# Shaping an antibody against a PadR domain

Our target is the N-terminal domain of a PadR-family transcription regulator from Ignavibacteria. The site spans neighbouring helices, the loop joining them and the edge of a strand.

Target sequence: MKFLSRKEELILLTIWKLKNNAYGVTIREQIADSTGKYWSIGAVYDVLDRLVSKGYLYAESSQPTAERGGKSKRFYFLTKKGHNLLLEIKSLEESMWADLPSPLLKKS

Starting antibody Fv: VH: EVQLVESGGGLVQPGGSLRLSCAASGYTFSKYDIHWVRQAPGKGLEWIGGIDPIFGGPIFSPKFKGRFTISADTSKNTAYLQMNSLRAEDTAVYYCARLDYGSYFDYWGQGTLVTVSS VL: DIQMTQSPSSLSASVGDRVTITCRASSSNIFVDYHWYQQKPGKAPKLLIYSASTLQSGVPSRFSGSRSGTDFTLTISSLQPEDFATYYCQQDGLRLTFGQGTKVEIK

The two are predicted to dock like this:
């Protein structure tokens, strides 16, 4: 299946925006800023695990530093497969938004 | 069964400090945020802040930043609220609560009373 | 920041009455949801409804929630003596803030 959930798409875009600085804290901060919603740790981890499993992300651990409390960080990176999927989704959405007529709306 | 137990409340003088503990059991501690919510006598619920027990980066209501800190110890399945420079208006019952994946508080502790008076 | 106004601040009703409590958000956000809690005197809050309308496990079916735009309602279809409590809404935006509370008193 090639469709992403809304959460999956948002997380992929967040990781892309963060370049080489995408780990738990920065991912949660960036997606909260982008959406105006507080995302729980469980919601973020589940999406990250699924995206790695689907081959849209890969993860690497880094060495501990004092700035990170002496703990290694798990960094996430967009794969070529994930990047290409985002571009395909964007292209499809642009096509579907194009040339929309005036809507036939009923009063609410 | 999921349980959260607060401790460390008591009487403290203005300007003093107190550390509250929230001992968690019955679930995987590292998979859920822990938050602190307080309630002054006869008043409503007031969100203080929360912490990611693995990734850190506590988030606070703007009212509390600077005086309160939140930490967690995954080896003890315990979150902490450190309160400094306490004032009479900090008198309240302090609850810890677990944040579910959908960003609502599904389990609460029983609360611990903090009284700040001379 | 989304501000929440909960009304009424208190109400008094008889057993069997239909009770409606409203929480209004100052602005909309398609990602932000709203949750409802019950608190009895001397007890911790208890989750009733999450995501505006989903009933928490073990909560009686007389409780329901709904959303219309920025208005969120909690309804008790037939008030029971054990429903004497204070009710709070909570938003899950950047700040996990609560409404001011509604105290429900049974006549």
């Amino acid at each position: 299946m090639k469709f992403l959930s809304r959460k999956e798409e948002l997380i992929l875009l967040t990781i892309w925006k963060l370049k080489n600085n995408a780990y738990g804290v920065t991912i949660r901060e960036q997606i909260a800023d982008s959406t105006g919603k507080y995302w729980s740790i469980g919601a973020v981890y589940d999406v990250l695990d699924r995206l790695v499993s689907k081959g849209y992300l890969y993860a690497e651990s880094s060495q501990p530093t004092a700035e990170r409390g002496g703990k290694s960080k798990r960094f996430y990176f967009l794969t070529k497969k994930g990047h290409n999927l985002l571009l395909e989704i964007k292209s499809l959405e642009e096509s579907m938004w194009a040339d929309l007529p005036s809507p036939l709306l009923k009063k609410s | 069964e999921v349980q959260l137990v607060e401790s460390g409340g008591g009487l403290v003088q203005p300007g003093g400090s107190l550390r509250l503990s929230c001992a968690a059991s019955g679930y995987t501690f590292s998979k859920y945020d822990i938050h602190w919510v307080r309630q002054a006598p006869g008043k409503g619920l007031e969100w203080i802040g929360g912490i990611d027990p693995i990734f850190g980066g506590p988030i606070f209501s703007p009212k509390f930043k600077g005086r309160f800190t939140i930490s967690a110890d995954t080896s003890k399945n315990t979150a902490y609220l450190q309160m400094n420079s306490l004032r009479a208006e900090d008198t309240a019952v302090y609850y810890c609560a677990r944040l579910d994946y959908g960003s609502y508080f599904d389990y609460w502790g029983q609360g611990t009373l903090v009284t700040v008076s001379s | 920041d989304i501000q929440m106004t909960q009304s009424p601040s208190s109400l008094s009703a008889s057993v069997g009455d239909r009770v409606t409590i409203t929480c209004r958000a100052s602005s909309s956000n398609i990602f932000v949801d709203y949750h409802w809690y019950q608190q009895k005197p001397g007890k911790a809050p208890k989750l009733l409804i999450y995501s505006a309308s989903t009933l928490q496990s073990g909560v009686p079916s007389r409780f329901s929630g709904s959303r219309s735009g920025t208005d969120f309602t909690l309804t008790i279809s037939s008030l029971q003596p054990e429903d004497f409590a204070t009710y709070y809404c909570q938003q899950d935006g950047l700040r996990l803030t609560f409404g001011q509370g509604t105290k429900v008193e049974i006549k």

Antibody residues carry HC or LC, for heavy or light chain, and are numbered sequentially along each chain; unprefixed residues are the target's. Each step mutates the parent sequence, our best design so far. All structures and binding effects are computed, and only experiments could confirm them.

## 1. HC Gly56Arg + LC Phe31Tyr + LC Asp92Thr

HC Gly56 grazes Val25, and LC Phe31 lies against Leu10, Thr35 and Lys37. LC Asp92 forms a salt bridge with Lys37 and a backbone hydrogen bond with Tyr38.

The variant comes out behind in the prediction. The tyrosine reaches Arg6, but the arginine finds no partner and the threonine loses both bonds. LC Asp33 takes over Lys37, so loosened contact around Tyr38 may be the greater cost.

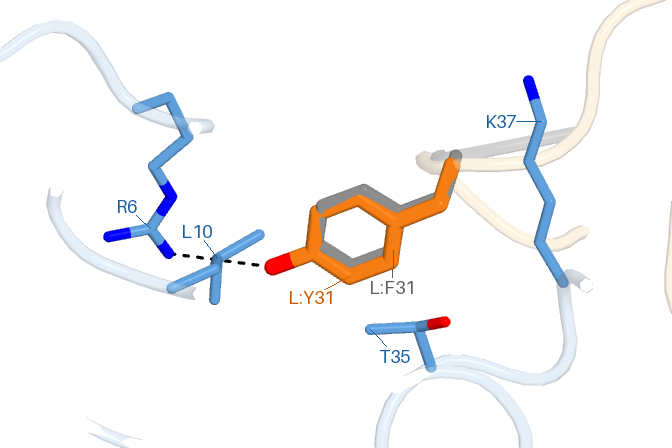
LC Phe31Tyr beside Arg6, Leu10, Thr35 and Lys37, with the old side chain gray, the new orange and the target blue. Dashes in these pictures mark polar contacts in a single prediction; some don't hold up in repeat predictions, and the text doesn't count them.

## 2. HC Asp52Met + LC Phe31Tyr + LC Val32Tyr

HC Asp52 pairs with Arg28 and touches Ile41, while LC Phe31 and LC Val32 both meet Lys37.

Here we see a large predicted loss, and the model cannot place the antibody reliably. Removing a charge partner or crowding Lys37 could be responsible.

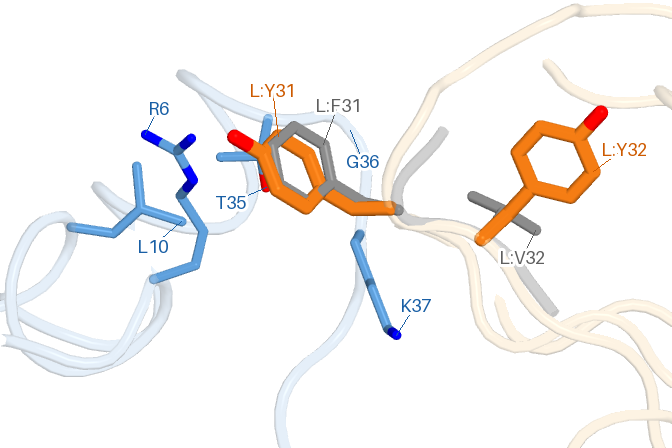
LC Phe31Tyr + LC Val32Tyr near Thr35, Gly36 and Lys37.

## 3. HC Phe55Tyr + LC Asp33Glu + LC Leu94Arg

HC Phe55 rests on Tyr45, LC Asp33 has no lasting contact, and LC Leu94 covers Ala32 and Gly36.

This combination ranks better and becomes the parent sequence. The arginine keeps the leucine's contacts and adds a salt bridge to the target's Asp33, a plausible source of the gain. The tyrosine stays on Tyr45 and the glutamate brushes Lys37, while HC Asp52 loses its bridge to Arg28.

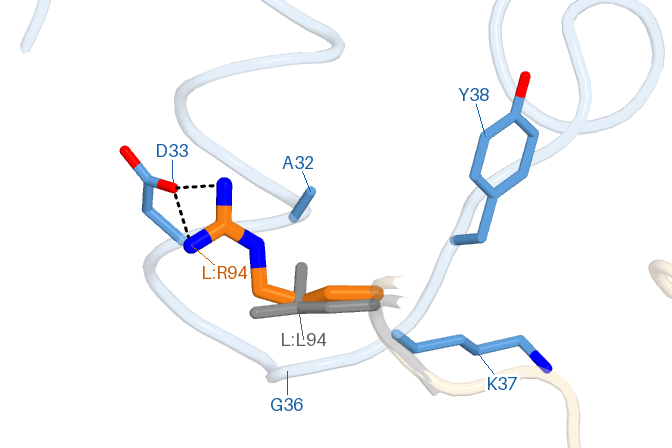
LC Leu94Arg beside the target's Ala32, Asp33 and Gly36.

## 4. HC Pro53Lys + HC Tyr55Phe + HC Gly102Met

HC Pro53 sits against Ile41 and HC Tyr55 against Tyr45; HC Gly102 skims Lys37 and Ser40.

The result ranks far worse. Although the phenylalanine makes broad contact, the lysine leaves Ile41 and the methionine adds little. The proline's rigid ring may help shape this loop.

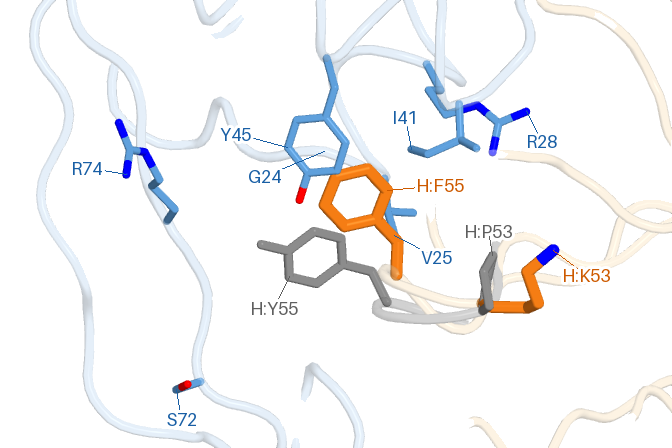
HC Tyr55Phe + HC Pro53Lys near Val25, Arg28, Ile41 and Tyr45.

## 5. HC Pro53Ile + HC Gly57Tyr

Again we replace the proline touching Ile41, now alongside a glycine with no stable contact.

By the model, this variant is less likely to bind. The tyrosine reaches Tyr23 and Val25, but the isoleucine misses Ile41, and HC Tyr101 loses its backbone bond to Ser40. Hydrophobicity alone apparently cannot replace the proline.

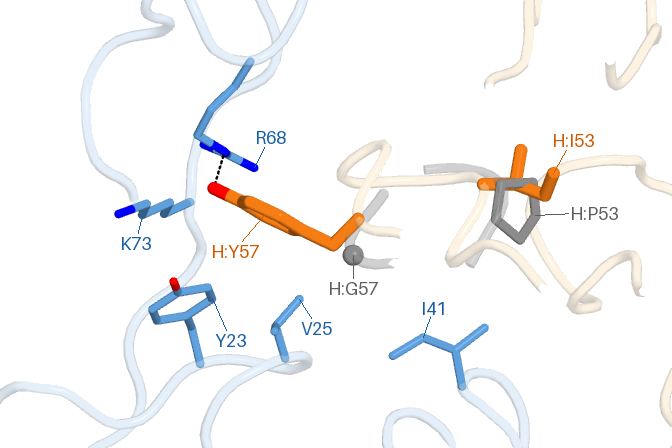
HC Gly57Tyr + HC Pro53Ile near Tyr23, Val25 and Ile41.

## 6. LC Ile30Leu + LC Phe31Asp + LC Arg94Leu

LC Ile30 grazes Arg6, LC Phe31 covers Leu10, Thr35 and Lys37, and LC Arg94 pairs with the target's Asp33.

The predicted loss is large. The new aspartate pairs with Arg6 but abandons Leu10 and Thr35, and the bridge to Asp33 disappears. One new ion pair probably cannot repay both losses.

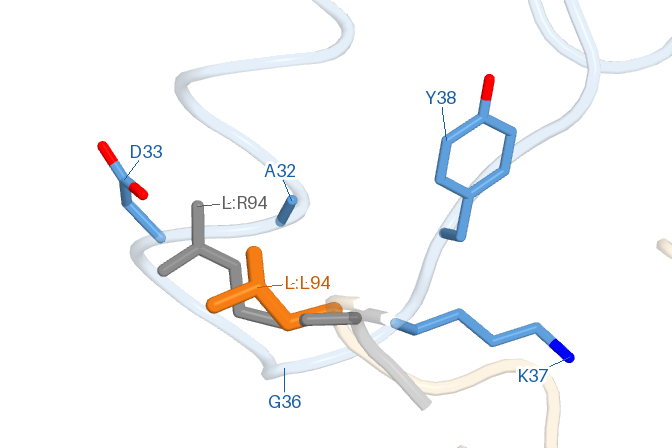
LC Arg94Leu beside the target's Ala32, Asp33 and Gly36.

## 7. HC Gly57Tyr + LC Phe31Ile

HC Gly57 has no steady partner, and LC Phe31 still meets Leu10, Thr35 and Lys37.

The prediction is essentially level, so the parent sequence stays. The tyrosine touches Val25, while the smaller isoleucine keeps Thr35 and Lys37 but gives up Leu10. These effects may be small, or may cancel.

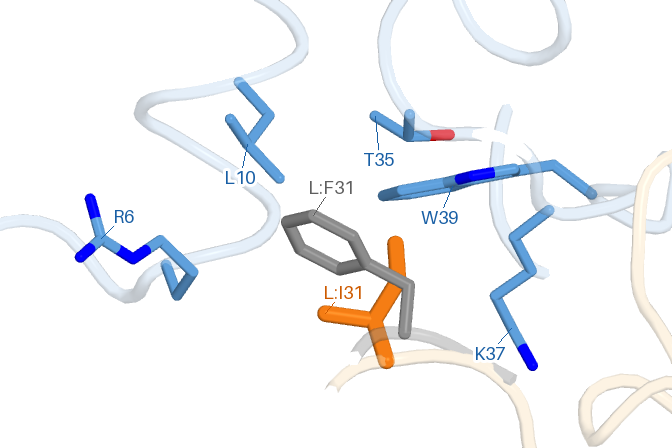
LC Phe31Ile near Leu10, Thr35 and Lys37.

## 8. HC Gly56Asn + HC Asp100Gly + LC Phe31Ile

HC Gly56 now has no lasting contact, and HC Asp100 only skims Ser40. We also revisit the phenylalanine over Leu10, Thr35 and Lys37.

This trio comes out ahead in the prediction and is carried forward. The isoleucine reaches Trp39, HC Asp52 regains Arg28, and HC Tyr55 shifts toward Tyr23 as HC Ile54 takes up Tyr45. The asparagine and glycine hardly meet the target, so any benefit from them may come through loop shape.

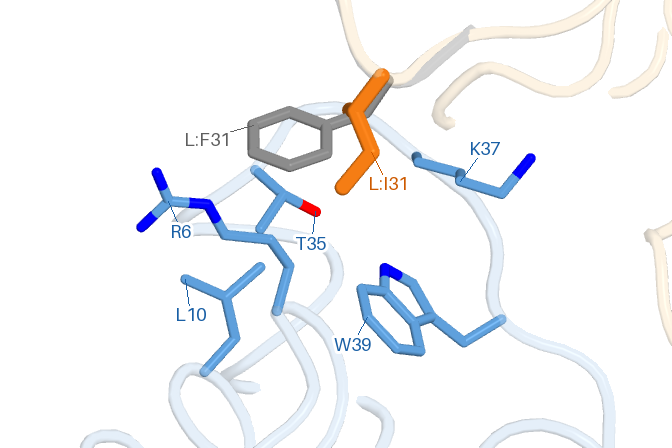
LC Phe31Ile near Thr35, Lys37 and Trp39.

## 9. HC Asp33Glu + HC Gly100Ala

HC Asp33 pairs with Arg28 and hydrogen-bonds to Tyr38 and the Ile41 backbone. HC Gly100 brushes Ser40.

The pair ranks worse. Glutamate keeps those bonds and alanine still brushes Ser40, but HC Asp52 loses Arg28 and Tyr45. Perhaps the longer acid displaces its neighbour.

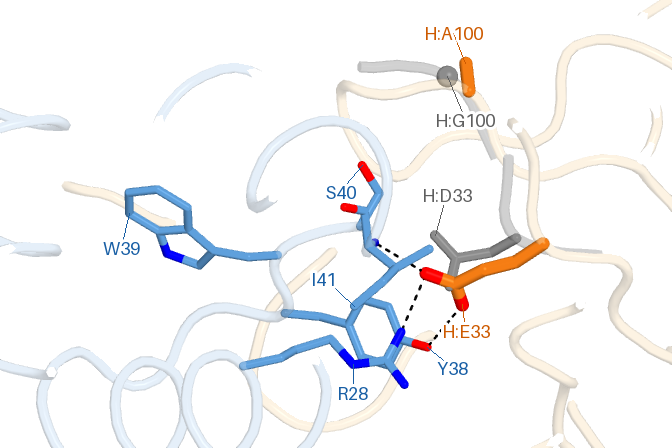
HC Asp33Glu + HC Gly100Ala near Arg28, Tyr38, Ser40 and Ile41.

## 10. HC Tyr55Phe + HC Gly100Ser + LC Asp92Asn

HC Tyr55 contacts Tyr23, Val25 and Lys73 and hydrogen-bonds to the Arg74 backbone. HC Gly100 borders Ser40, and LC Asp92 pairs with Lys37.

We get a predicted loss. Phenylalanine lacks the hydroxyl for Arg74, and neutral asparagine cannot form a salt bridge, though LC Glu33 steps in. Either change could contribute; the serine adds little contact.

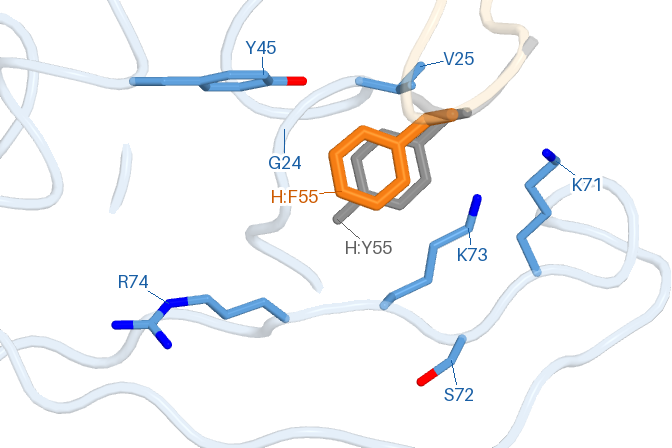
HC Tyr55Phe near Val25, Tyr45, Lys73 and Arg74.

## 11. HC Ile59Lys + HC Gly100Lys + HC Ser103Thr

HC Ile59 leans on Tyr38, HC Ser103 bonds to that residue's backbone, and HC Gly100 skims Ser40.

The variant falls far behind in the prediction, with no dependable binding geometry. Long, charged lysines may fit poorly here, but we have no contacts to check.

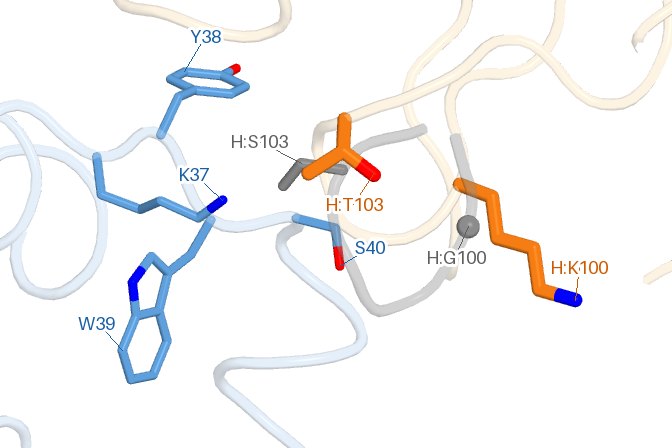
HC Ser103Thr + HC Gly100Lys near Tyr38, Trp39 and Ser40.

## 12. LC Gly93Leu + LC Arg94Lys

LC Gly93 bonds backbone to backbone with Tyr38, as LC Arg94 does with Gly36 while pairing with the target's Asp33.

Binding becomes less likely, by the model. Lysine preserves both of the arginine's bonds, whereas leucine loses the Tyr38 bond. This suggests that the close backbone approach needs glycine.

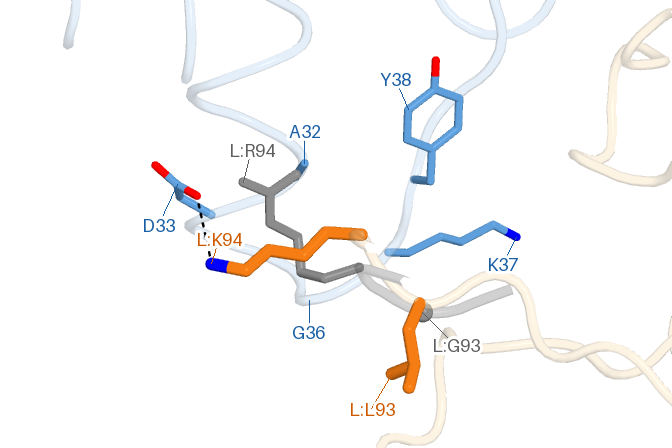
LC Arg94Lys + LC Gly93Leu near the target's Asp33, Gly36 and Tyr38.

## 13. LC Ile31Gln + LC Arg94Val

LC Ile31 touches Thr35, Lys37 and Trp39; LC Arg94 contacts the target's Ala32 and Asp33.

This ranks worse. Glutamine retains only Thr35, valine holds only Gly36, and HC Asp52 loses Arg28. Weaker nonpolar contact and missing salt bridges are likely causes.

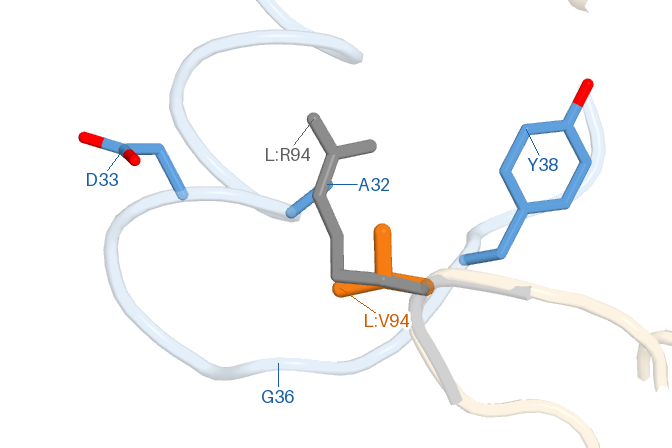
LC Arg94Val near the target's Ala32, Asp33 and Gly36.

## 14. HC Gly57Tyr + HC Pro58Ser

Neither original residue makes steady contact with the target.

The outcome is a predicted gain, giving us a new parent sequence. The tyrosine lies against Val25 and hydrogen-bonds to Glu29, which LC Arg94 now also reaches, although some Tyr38 contacts fade. The serine stays clear of the target. Since this tyrosine brought no gain in earlier combinations, removing the adjacent proline may let it settle differently.

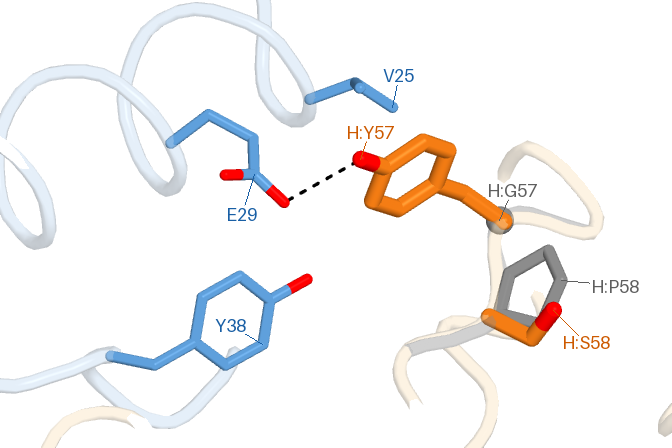
HC Gly57Tyr + HC Pro58Ser near Val25, Glu29 and Tyr38.

## 15. HC Lys31Trp + HC Pro53Met + LC Asp92Glu

HC Lys31 grazes Ile41 and Gly42, HC Pro53 rests on Ile41, and LC Asp92 pairs with Lys37.

The design ranks far worse, and its placement is uncertain. The loss fits the earlier proline replacements, though the bulky tryptophan or longer acid could also matter.

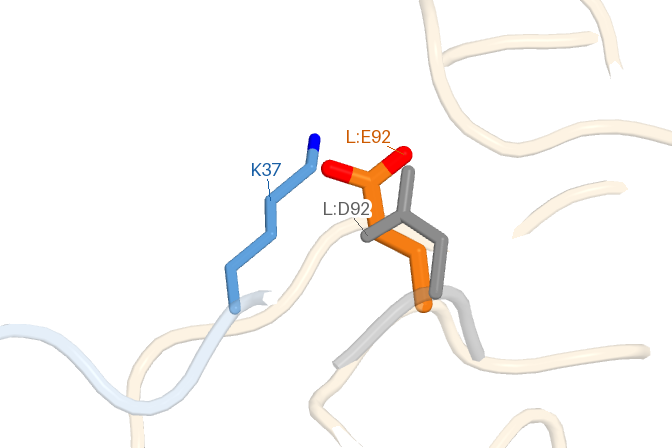
LC Asp92Glu beside Lys37, with the variant overlaid on the parent's pose.

## 16. HC Tyr32Asn + HC Asp33Arg

HC Tyr32 lightly touches Ile41, while HC Asp33 holds Arg28 and the Ile41 backbone.

The prediction puts this variant far behind. The antibody docks differently, with the arginine at Asn20 and Asn21 and the asparagine unengaged. Repulsion from Arg28 probably disfavors the original arrangement.

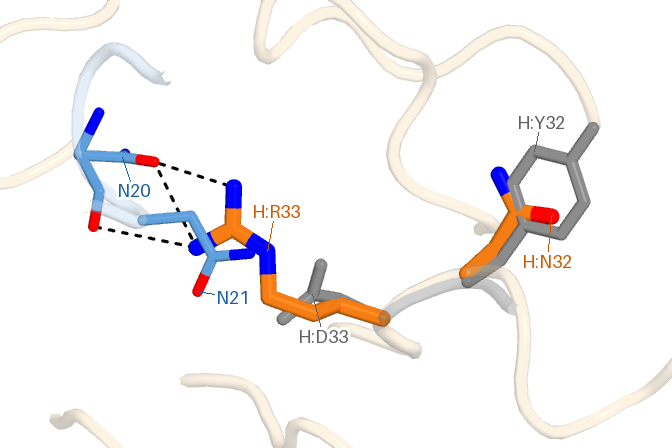
HC Asp33Arg + HC Tyr32Asn near Asn20 and Asn21, with the parent overlaid on the new pose.

## What this target wants

The best design comes from step 14, retaining the mutations from steps 3 and 8. It ranks far better than the start, with a confidently predicted interface.

Final sequence: VH: EVQLVESGGGLVQPGGSLRLSCAASGYTFSKYDIHWVRQAPGKGLEWIGGIDPIYNYSIFSPKFKGRFTISADTSKNTAYLQMNSLRAEDTAVYYCARLGYGSYFDYWGQGTLVTVSS VL: DIQMTQSPSSLSASVGDRVTITCRASSSNIIVEYHWYQQKPGKAPKLLIYSASTLQSGVPSRFSGSRSGTDFTLTISSLQPEDFATYYCQQDGRRLTFGQGTKVEIK

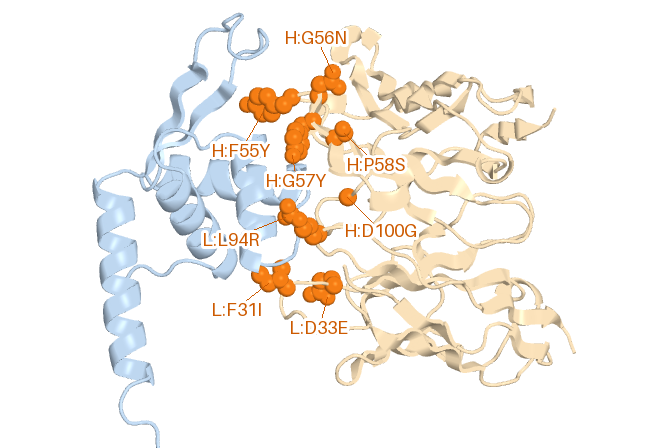
The final complex, with the target pale blue, the antibody pale orange and side chains changed from the start as orange spheres.

Because mutations came in groups, individual credit remains an inference. The predictions favor complementary charges: aspartates at HC 33 and HC 52 for Arg28, aspartate at LC 92 for Lys37, and arginine at LC 94 for the target's Glu29 and Asp33.

They also favor proline at HC 53 against Ile41, and tyrosines at HC 55 and HC 57 that combine ring contact with hydrogen bonding, the latter alongside serine at HC 58. Nonpolar side chains suit LC 31 and HC 59, while glycine suits LC 93 and HC 100.

By the model, we should avoid reversing or removing those charges, lengthening the aspartates, or crowding the backbone contacts along the target's Gly36 to Ser40 loop.